Antibody Fv mutants against a DUF3024 protein

A phenylalanine at the start of a loop, flanked by histidine and glycine, was the most distinctive residue of this site on the DUF3024 domain-containing protein of Quatrionicoccus australiensis. All structures and binding effects here were computed, and none is an experimental finding.

Target: MTLPVLIRHLAQTKIEAYCNQRLPAHLPEQVRIDIEIDGDAVTLVESRPHFQHPERWSRLPVARFCFNPASNTWTLFRPHFGPHETWLPYPAKPERDLEKLISLLDTDQTGAFWG

Starting Fv: VH: EVQLVQSGAEVKKPGASVKVSCKASGYNITEDEIYWVRQAPGQGLEWIGEIFILLDKINFNEKFKSRATLTVDTSTSTAYLELSSLRSEDTAVYYCARDQKPHYWGQGTLVTVSS VL: DIQMTQSPSSLSASVGDRVTITCKASQNVGNKLAWFQQKPGKAPKGLIYSADWLQSGVPSRFSGSGSGTDFTLTISSLQPEDFATYYCQQDGSSTYTFGQGTKVEIK

This is the structural model for those sequences.
Amino acid sequence: MTLPVLIRHLAQTKIEAYCNQRLPAHLPEQVRIDIEIDGDAVTLVESRPHFQHPERWSRLPVARFCFNPASNTWTLFRPHFGPHETWLPYPAKPERDLEKLISLLDTDQTGAFWG
Amino acid sequence: EVQLVQSGAEVKKPGASVKVSCKASGYNITEDEIYWVRQAPGQGLEWIGEIFILLDKINFNEKFKSRATLTVDTSTSTAYLELSSLRSEDTAVYYCARDQKPHYWGQGTLVTVSS
Amino acid sequence: DIQMTQSPSSLSASVGDRVTITCKASQNVGNKLAWFQQKPGKAPKGLIYSADWLQSGVPSRFSGSGSGTDFTLTISSLQPEDFATYYCQQDGSSTYTFGQGTKVEIK
Repeated sequence: MTLPVLIRHLAQTKIEAYCNQRLPAHLPEQVRIDIEIDGDAVTLVESRPHFQHPERWSRLPVARFCFNPASNTWTLFRPHFGPHETWLPYPAKPERDLEKLISLLDTDQTGAFWG
Repeated sequence: EVQLVQSGAEVKKPGASVKVSCKASGYNITEDEIYWVRQAPGQGLEWIGEIFILLDKINFNEKFKSRATLTVDTSTSTAYLELSSLRSEDTAVYYCARDQKPHYWGQGTLVTVSS
Repeated sequence: DIQMTQSPSSLSASVGDRVTITCKASQNVGNKLAWFQQKPGKAPKGLIYSADWLQSGVPSRFSGSGSGTDFTLTISSLQPEDFATYYCQQDGSSTYTFGQGTKVEIK
């Protein structure tokens, strides 16, 4: 299933705005947040220069937003690290307003996203 | 703040069982994996197993599989390790830990097995 | 099971020294490797996950590198609070295993 074109553009705009605000104004090393769109999902990945090979980037998945067109809602997912890297639902109800889930991501009460 | 608080020290005789508790606060224990590790005096860390209620997942180190039981009481947000048929070599500090970023560890529970 | 072998088993170093600890897995674990610090009488503390990702709140003098079977923890300038035992742990299979530990002692 792919995102409807209008939904994709709105989500990309809102999530890009958040990622730009999240970047610290003062960093000794470059850190970036990449936004990847695949199917009905928007995935955030944090990237930092590789310590041994600074011309390369180390990547860590941060969060995933999945859109359900039947309900017109978004679901927030957290990464789960183990032998098989997977995505698990964050304990929050699906939301029509993506900004509510972005707020949960930013608050990050348990450290699941940014910790 | 996320915390894992474990039950107090135990003294057991060979052949007995012990049940160590690990109470999560600052989040609901069903939201993440809890794994158990032990450390015999002067020795390194030894992984015992893990439990993740949300996914109905339990995995064990083969060494402990026949003697260890992992459970979670969701109403109290408490994980339990029960180890049966205790022997003197089971004398160790037993830790619970949250198996996601960031990792959180309990303070440890000393179990002493002596006749 | 995947065997994890740390080198060295112990080392002596002075404040300000660069310290390097290696960890070798018996099978390819990709980037599924974590590093922990443990001080006597204390629970382990997470330092690095996914081979090179520094856990929040850990000083930037700690760094991790490697993939597959060969991994390295580096402390760029050793501080008094860094004298501890360090463990690697693989989580690239359904069972987790720790290295035997590396004790870093004051010289």

HC and LC mark the antibody's heavy and light chains, each numbered sequentially; residues without either label belong to the target. The starting Fv could not be placed on the target with confidence.

1. For the HC F52L + HC Q100S + LC D52S mutant, binding was predicted to be weaker than for the start. The swaps removed a ring from CDR-H2, shortened an amide side chain in CDR-H3 and took a charge from CDR-L2. Neither design docked reliably, so contacts offered no explanation.

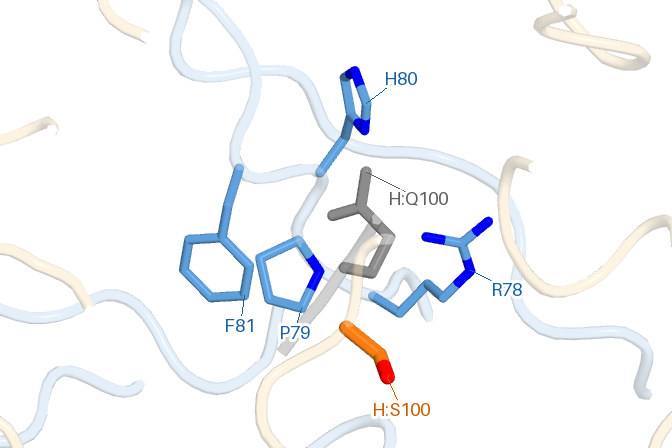
HC Q100S near Arg78, Pro79, His80 and Phe81, with the old side chain gray, the new one orange and target residues blue. The close-ups each come from a single predicted structure, whose polar contacts are dashed; a bond that most other predictions lack is treated as absent in the text.

2. Looking at HC E31D + LC S94P, the predicted verdict was unfavorable. A shorter acid in CDR-H1 and a rigid proline in CDR-L3 left the placement uncertain, and the starting design stayed.

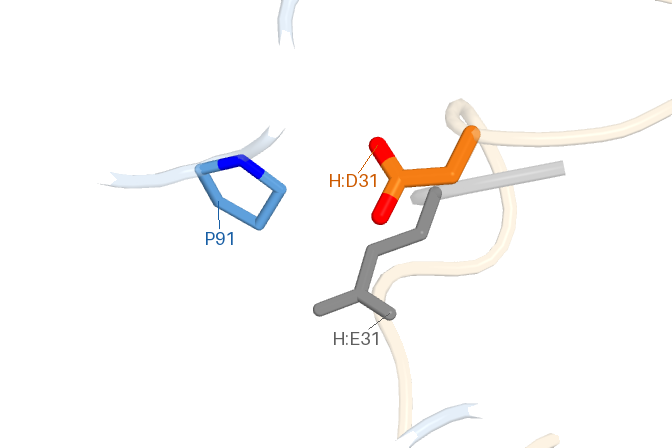
HC E31D near Pro91.

3. Note on HC D99Y + HC P102K: predicted affinity improved. A credible complex appeared, with HC Tyr99 against Phe81 and HC Lys102 against the terminal Gly115. Trading an acid for a ring may have suited the hydrophobic Phe81, and losing proline may have freed CDR-H3, but the effects were not separable. Both swaps were kept.

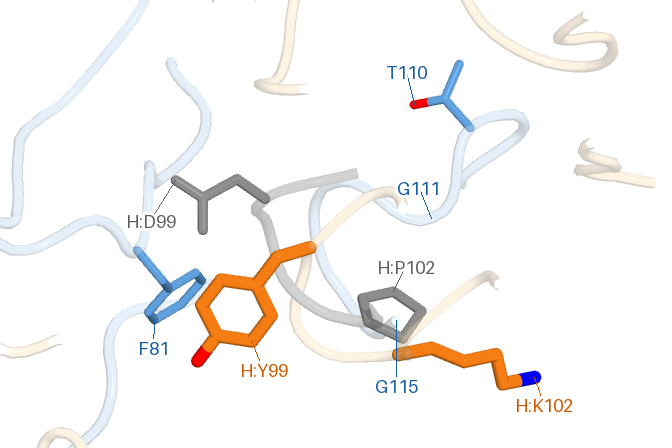
HC P102K and HC D99Y with Phe81, Thr110, Gly111 and Gly115.

4. In the HC L54H + LC Y49L + LC D52N mutant, modelled binding was about as strong as in the best design so far. The pose shifted. HC His54 in CDR-H2 hydrogen-bonded to the Pro89 backbone, where leucine had grazed Leu88, and framework LC Leu49 added Phe81 to its Leu60 contact. However, LC Asn52 gave up the salt bridge to Arg48 for contacts with His50 and Ser58, and HC Tyr99 left Phe81. Gains and losses apparently cancelled, and nothing was kept.

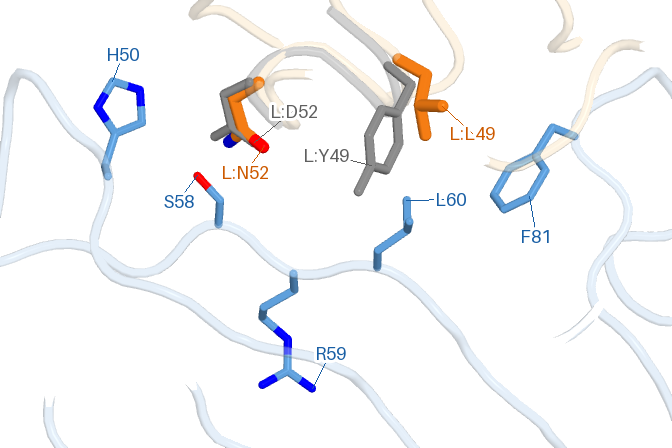
LC D52N and LC Y49L with His50, Ser58, Arg59, Leu60 and Phe81, the old binder laid onto the new pose.

5. HC E33A + LC S94T versus the best design so far: roughly a tie in predicted binding. Alanine in CDR-H1 lost the glutamate's hydrogen bond to His80, while LC Thr94 only brushed Pro83. That bond seemed dispensable in this setting. Neither swap was retained.

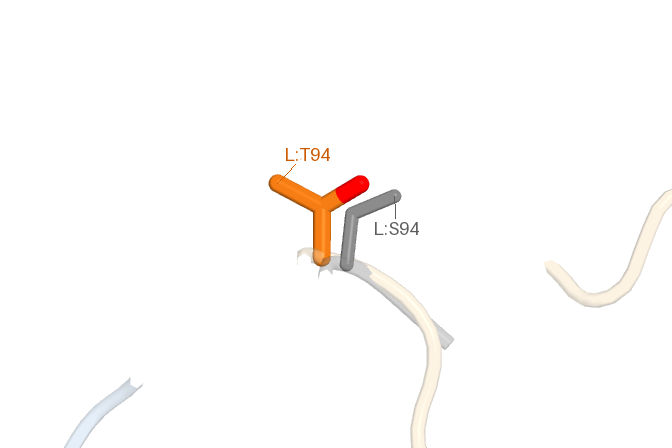
LC S94T, with no target residue near enough to draw.

6. With LC G92A + LC S94Y, computed binding improved. The swapped CDR-L3 positions explained little: LC Ala92 skimmed Pro83 as glycine had, and LC Tyr94 found no lasting partner. Elsewhere, HC Gln100 gained a hydrogen bond to the Phe81 backbone and HC Tyr99 lost its packing there, suggesting an indirect effect. Both swaps were carried forward.

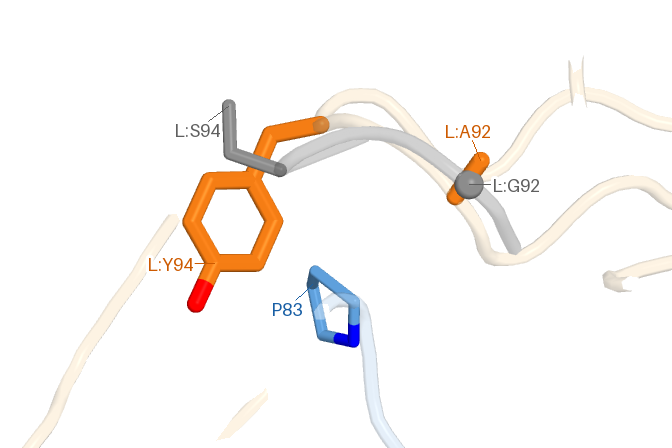
LC G92A and LC S94Y near Pro83.

7. The HC G26R + HC E33I + HC K101R mutant was predicted to bind far less strongly than the best design so far. No reliable complex remained. Previously, HC Gly26 in CDR-H1 had lain lightly against Gln109 and Thr110, and HC Glu33 had bonded to His80. HC Lys101 in CDR-H3 had packed among Leu60, Phe81 and Phe113 while bonding to the Pro61 and Phe113 backbones. Either arginine might have crowded its position, but no single swap could be blamed.

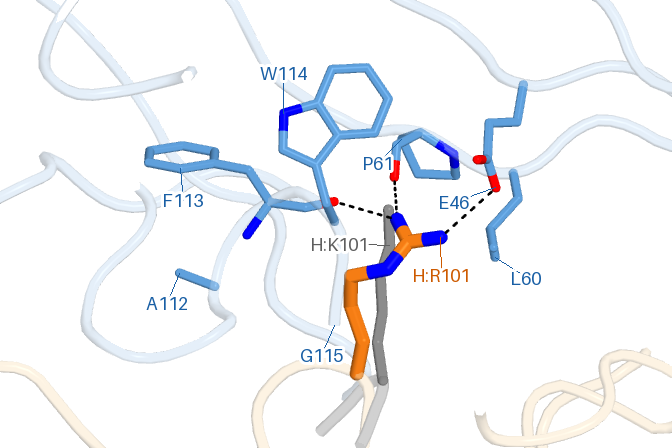
HC K101R with Glu46, Leu60, Pro61, Phe113 and Trp114.

8. For HC Q100W + LC D52W + LC W53Q, the predicted verdict was strongly unfavorable. The Fv again lost its defined placement. HC Gln100 had contacted His80 and the Phe81 backbone, LC Asp52 had grazed Arg48, Phe51 and Ser58, and LC Trp53 in CDR-L2 had covered Glu46, Arg48, Ser58, Arg59 and Leu60. Removing that broad ring while adding bulk elsewhere plausibly spoiled the fit.

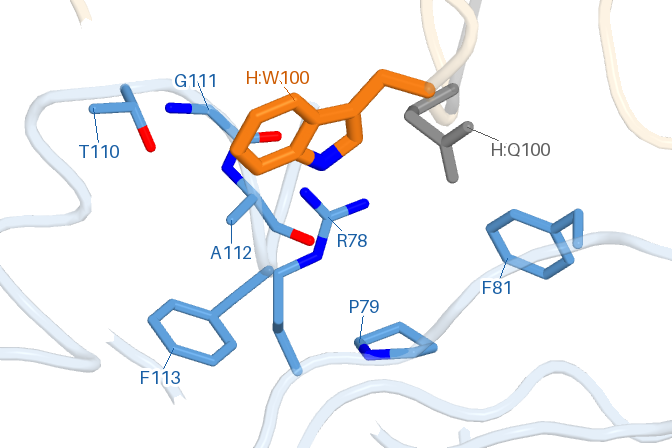
HC Q100W with Arg78, Pro79, Phe81 and Phe113.

9. Note on HC F52Y + HC K101R + LC D52S: predicted affinity weakened. HC Tyr52 kept His80 but lost Leu88, and LC Ser52 made no stable contact. HC Arg101 gained a salt bridge to Glu46 and packed on Trp114, yet lost packing with Phe81 and Phe113 and the Pro61 backbone bond. Lysine's slim chain and compact amine probably fitted this pocket better, although arginine was never tested alone.

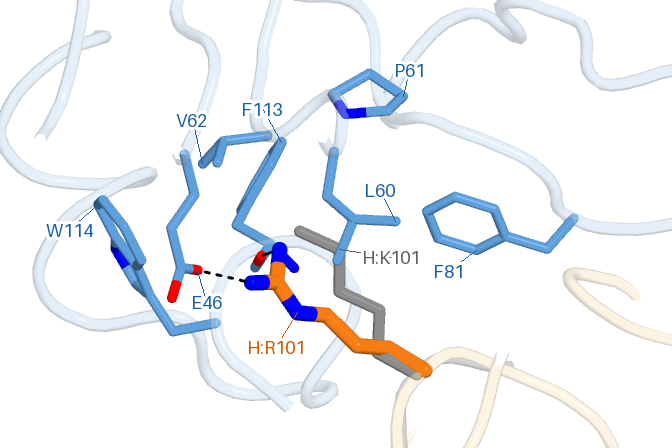
HC K101R with Glu46, Leu60, Pro61, Phe81, Phe113 and Trp114.

10. In the LC K32N + LC Y49W + LC A92M mutant, modelled binding was much weaker than in the best design so far. No trustworthy pose emerged. LC Lys32 in CDR-L1 had paired with Glu85 and bonded to the Gly82 backbone, a combination that short, neutral asparagine was unlikely to reproduce. Larger residues at LC Tyr49, beside Leu60, and LC Ala92, beside Pro83, may have added crowding.

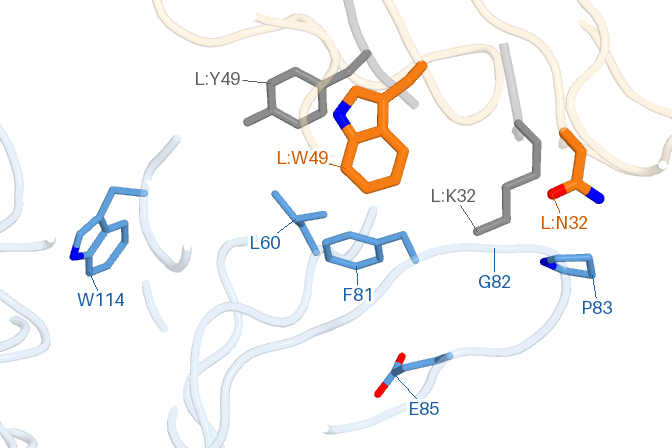
LC K32N and LC Y49W with Leu60, Gly82, Pro83, Glu85 and Trp114.

11. HC Q100S + LC W53Y versus the best design so far: the predicted advantage went to the existing design. HC Ser100 lost His80 and the Phe81 backbone bond. LC Tyr53 bonded to the Ser58 backbone but no longer covered Glu46 or Arg59. HC Tyr99 regained Phe81, while LC Lys32 lost its Gly82 bond. Reduced coverage by the smaller side chains was a plausible cause.

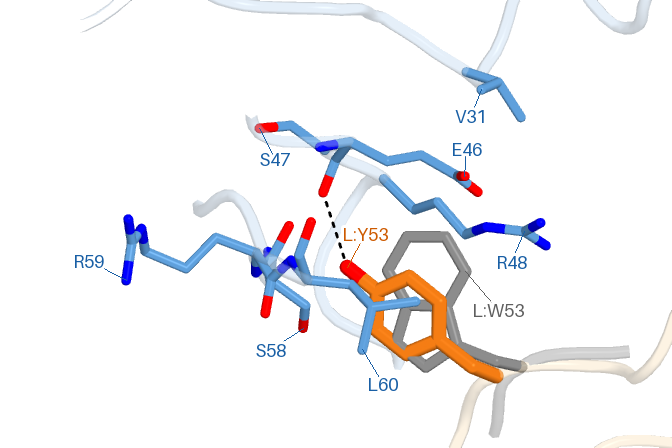
LC W53Y with Glu46, Arg48, Ser58, Arg59 and Leu60.

12. With HC F52L alone, computed binding improved. Leucine kept the His80 contact and relinquished Leu88. Meanwhile HC Glu33 formed a salt bridge with Arg78, HC Leu54 packed on Pro89, and the HC Gly26 backbone bonded to Gln109. The smaller side chain seemingly let neighboring loops settle against the target. The swap was kept, even though it had been part of the weaker mutant 1.

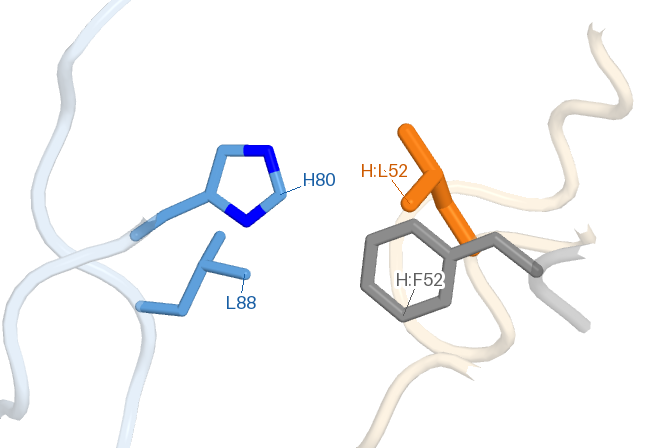
HC F52L with His80 and Leu88.

13. The LC S56G mutant was predicted to bind about as strongly as the best design so far. This CDR-L2 serine had hydrogen-bonded to the Gly115 backbone, whereas glycine merely grazed that residue. Bonds to a possibly mobile chain end may have been worth little. Serine stayed.

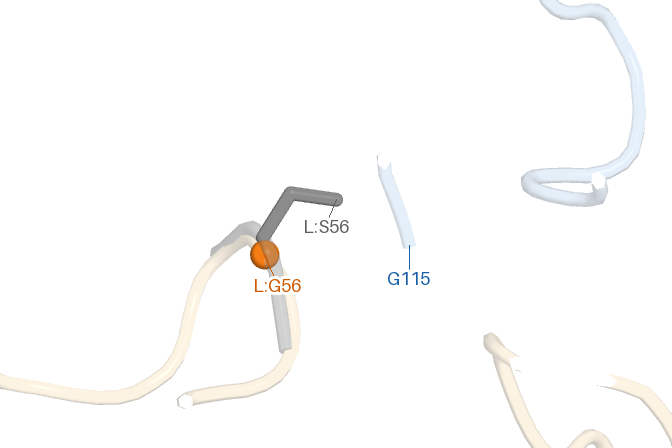
LC S56G beside Gly115.

14. Looking at HC E33V + HC Q100S, the predicted verdict was unfavorable. HC Val33 still packed on His80 but lost the hydrogen bond to it and the Arg78 salt bridge. HC Ser100 hardly reached Arg78, on which glutamine had packed. HC contacts with Leu88, Thr110 and Gly111 also went. Loosening the hold on Arg78 without compensation may have caused the decline.

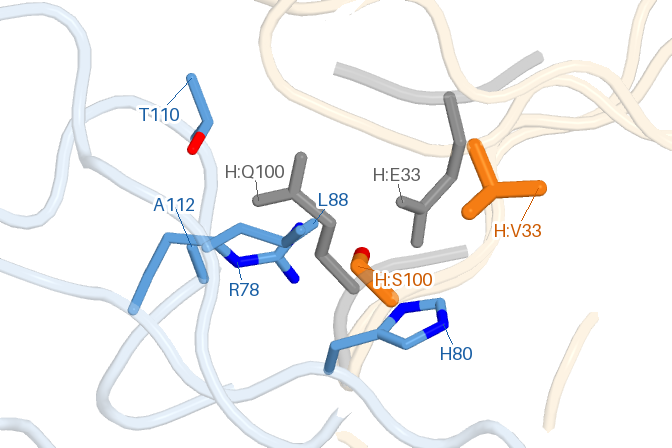
HC Q100S and HC E33V with Arg78, His80 and Leu88.

15. Note on HC I53L + LC N31K + LC D52S: predicted affinity improved. HC position 53 in CDR-H2 had no persistent contact with either side chain. LC Lys31 in CDR-L1 reached Ser58 with a hydrogen bond that asparagine had not made, and the LC Ser52 backbone bonded to Arg48. HC Tyr104 and LC Lys32 gained bonds to the Thr110 and Pro83 backbones, respectively. Lysine's reach may have helped, but credit could not be divided. All three swaps were kept.

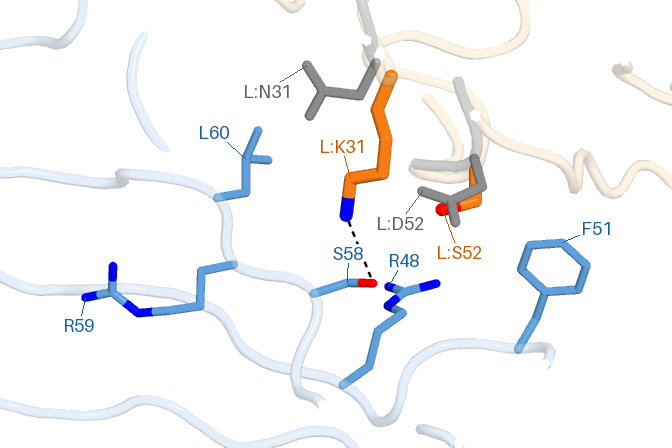
LC D52S and LC N31K with Arg48, Phe51, Ser58 and Arg59.

16. In the HC E31Y + HC E33V + HC Q100S mutant, modelled binding was stronger than in the best design so far. HC Tyr31 kept the backbone bond to Arg78 and extended its packing from Pro91 to Pro89, as suits an aromatic ring against prolines. HC Val33 lost the Arg78 salt bridge and only brushed His80. HC Ser100 traded His80 and Phe81 for a hydrogen bond to Arg78, whose charge now lay near that of HC Arg98. The contrast with mutant 14 pointed to the tyrosine, though the background had also changed. All three swaps were retained.

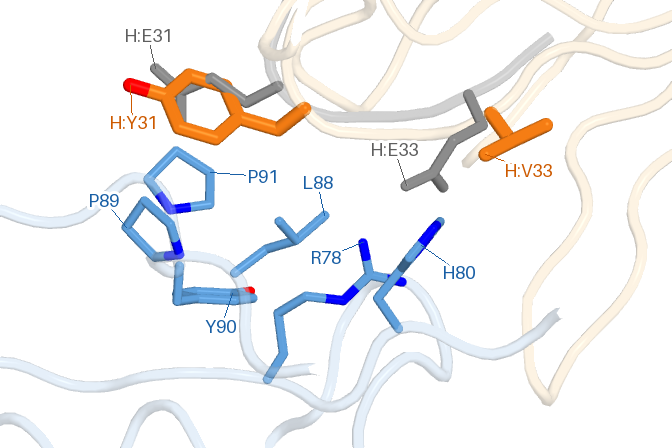
HC E31Y and HC E33V with Arg78, His80, Pro89 and Pro91.

Mutant 16 was the best design overall, with a confidently modelled interface and far better predicted binding than the start.

Final Fv: VH: EVQLVQSGAEVKKPGASVKVSCKASGYNITYDVIYWVRQAPGQGLEWIGEILLLLDKINFNEKFKSRATLTVDTSTSTAYLELSSLRSEDTAVYYCARYSKKHYWGQGTLVTVSS VL: DIQMTQSPSSLSASVGDRVTITCKASQNVGKKLAWFQQKPGKAPKGLIYSASWLQSGVPSRFSGSGSGTDFTLTISSLQPEDFATYYCQQDASYTYTFGQGTKVEIK

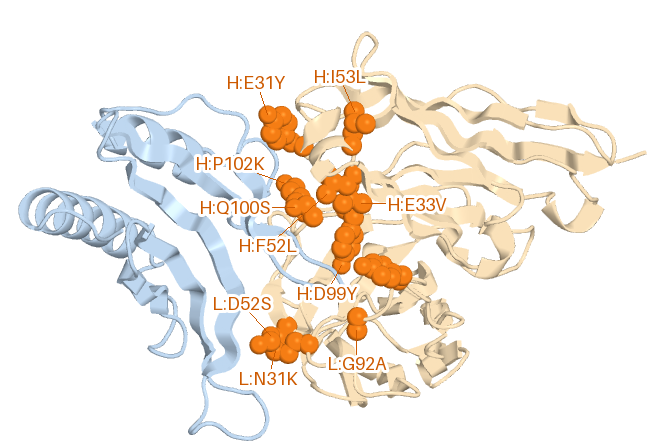
The final complex, with the target pale blue, the binder pale orange and side chains differing from the start as orange spheres.

The predictions favored lysine at HC 101, reaching past Leu60, Phe81 and Phe113 to backbone oxygens, and tryptophan at LC 53, spread across Glu46, Arg48, Ser58 and Leu60. They also favored lysines at LC 31 and LC 32, near the Arg59 backbone and the Gly82–Glu85 loop, and at HC 102 by Gly111 and Gly115. The Leu88, Pro89 and Pro91 patch suited HC Tyr31, HC Leu54 and HC Leu55, while Pro83 took LC Tyr94 and LC Tyr96. Arg78 was met by the acid HC Asp32 and the hydroxyl of HC Ser100, although that serine appeared in an improved mutant only alongside HC Tyr31.

Leucine over phenylalanine at HC 52 was the only predicted gain isolated to one swap. The models disfavored combinations that put arginine at HC 101, replaced LC Trp53 or LC Lys32, or added bulk at HC 26, HC 100 or LC 49. A new salt bridge did not guarantee better predicted binding, so the pattern favored preserving packing and backbone hydrogen bonds first.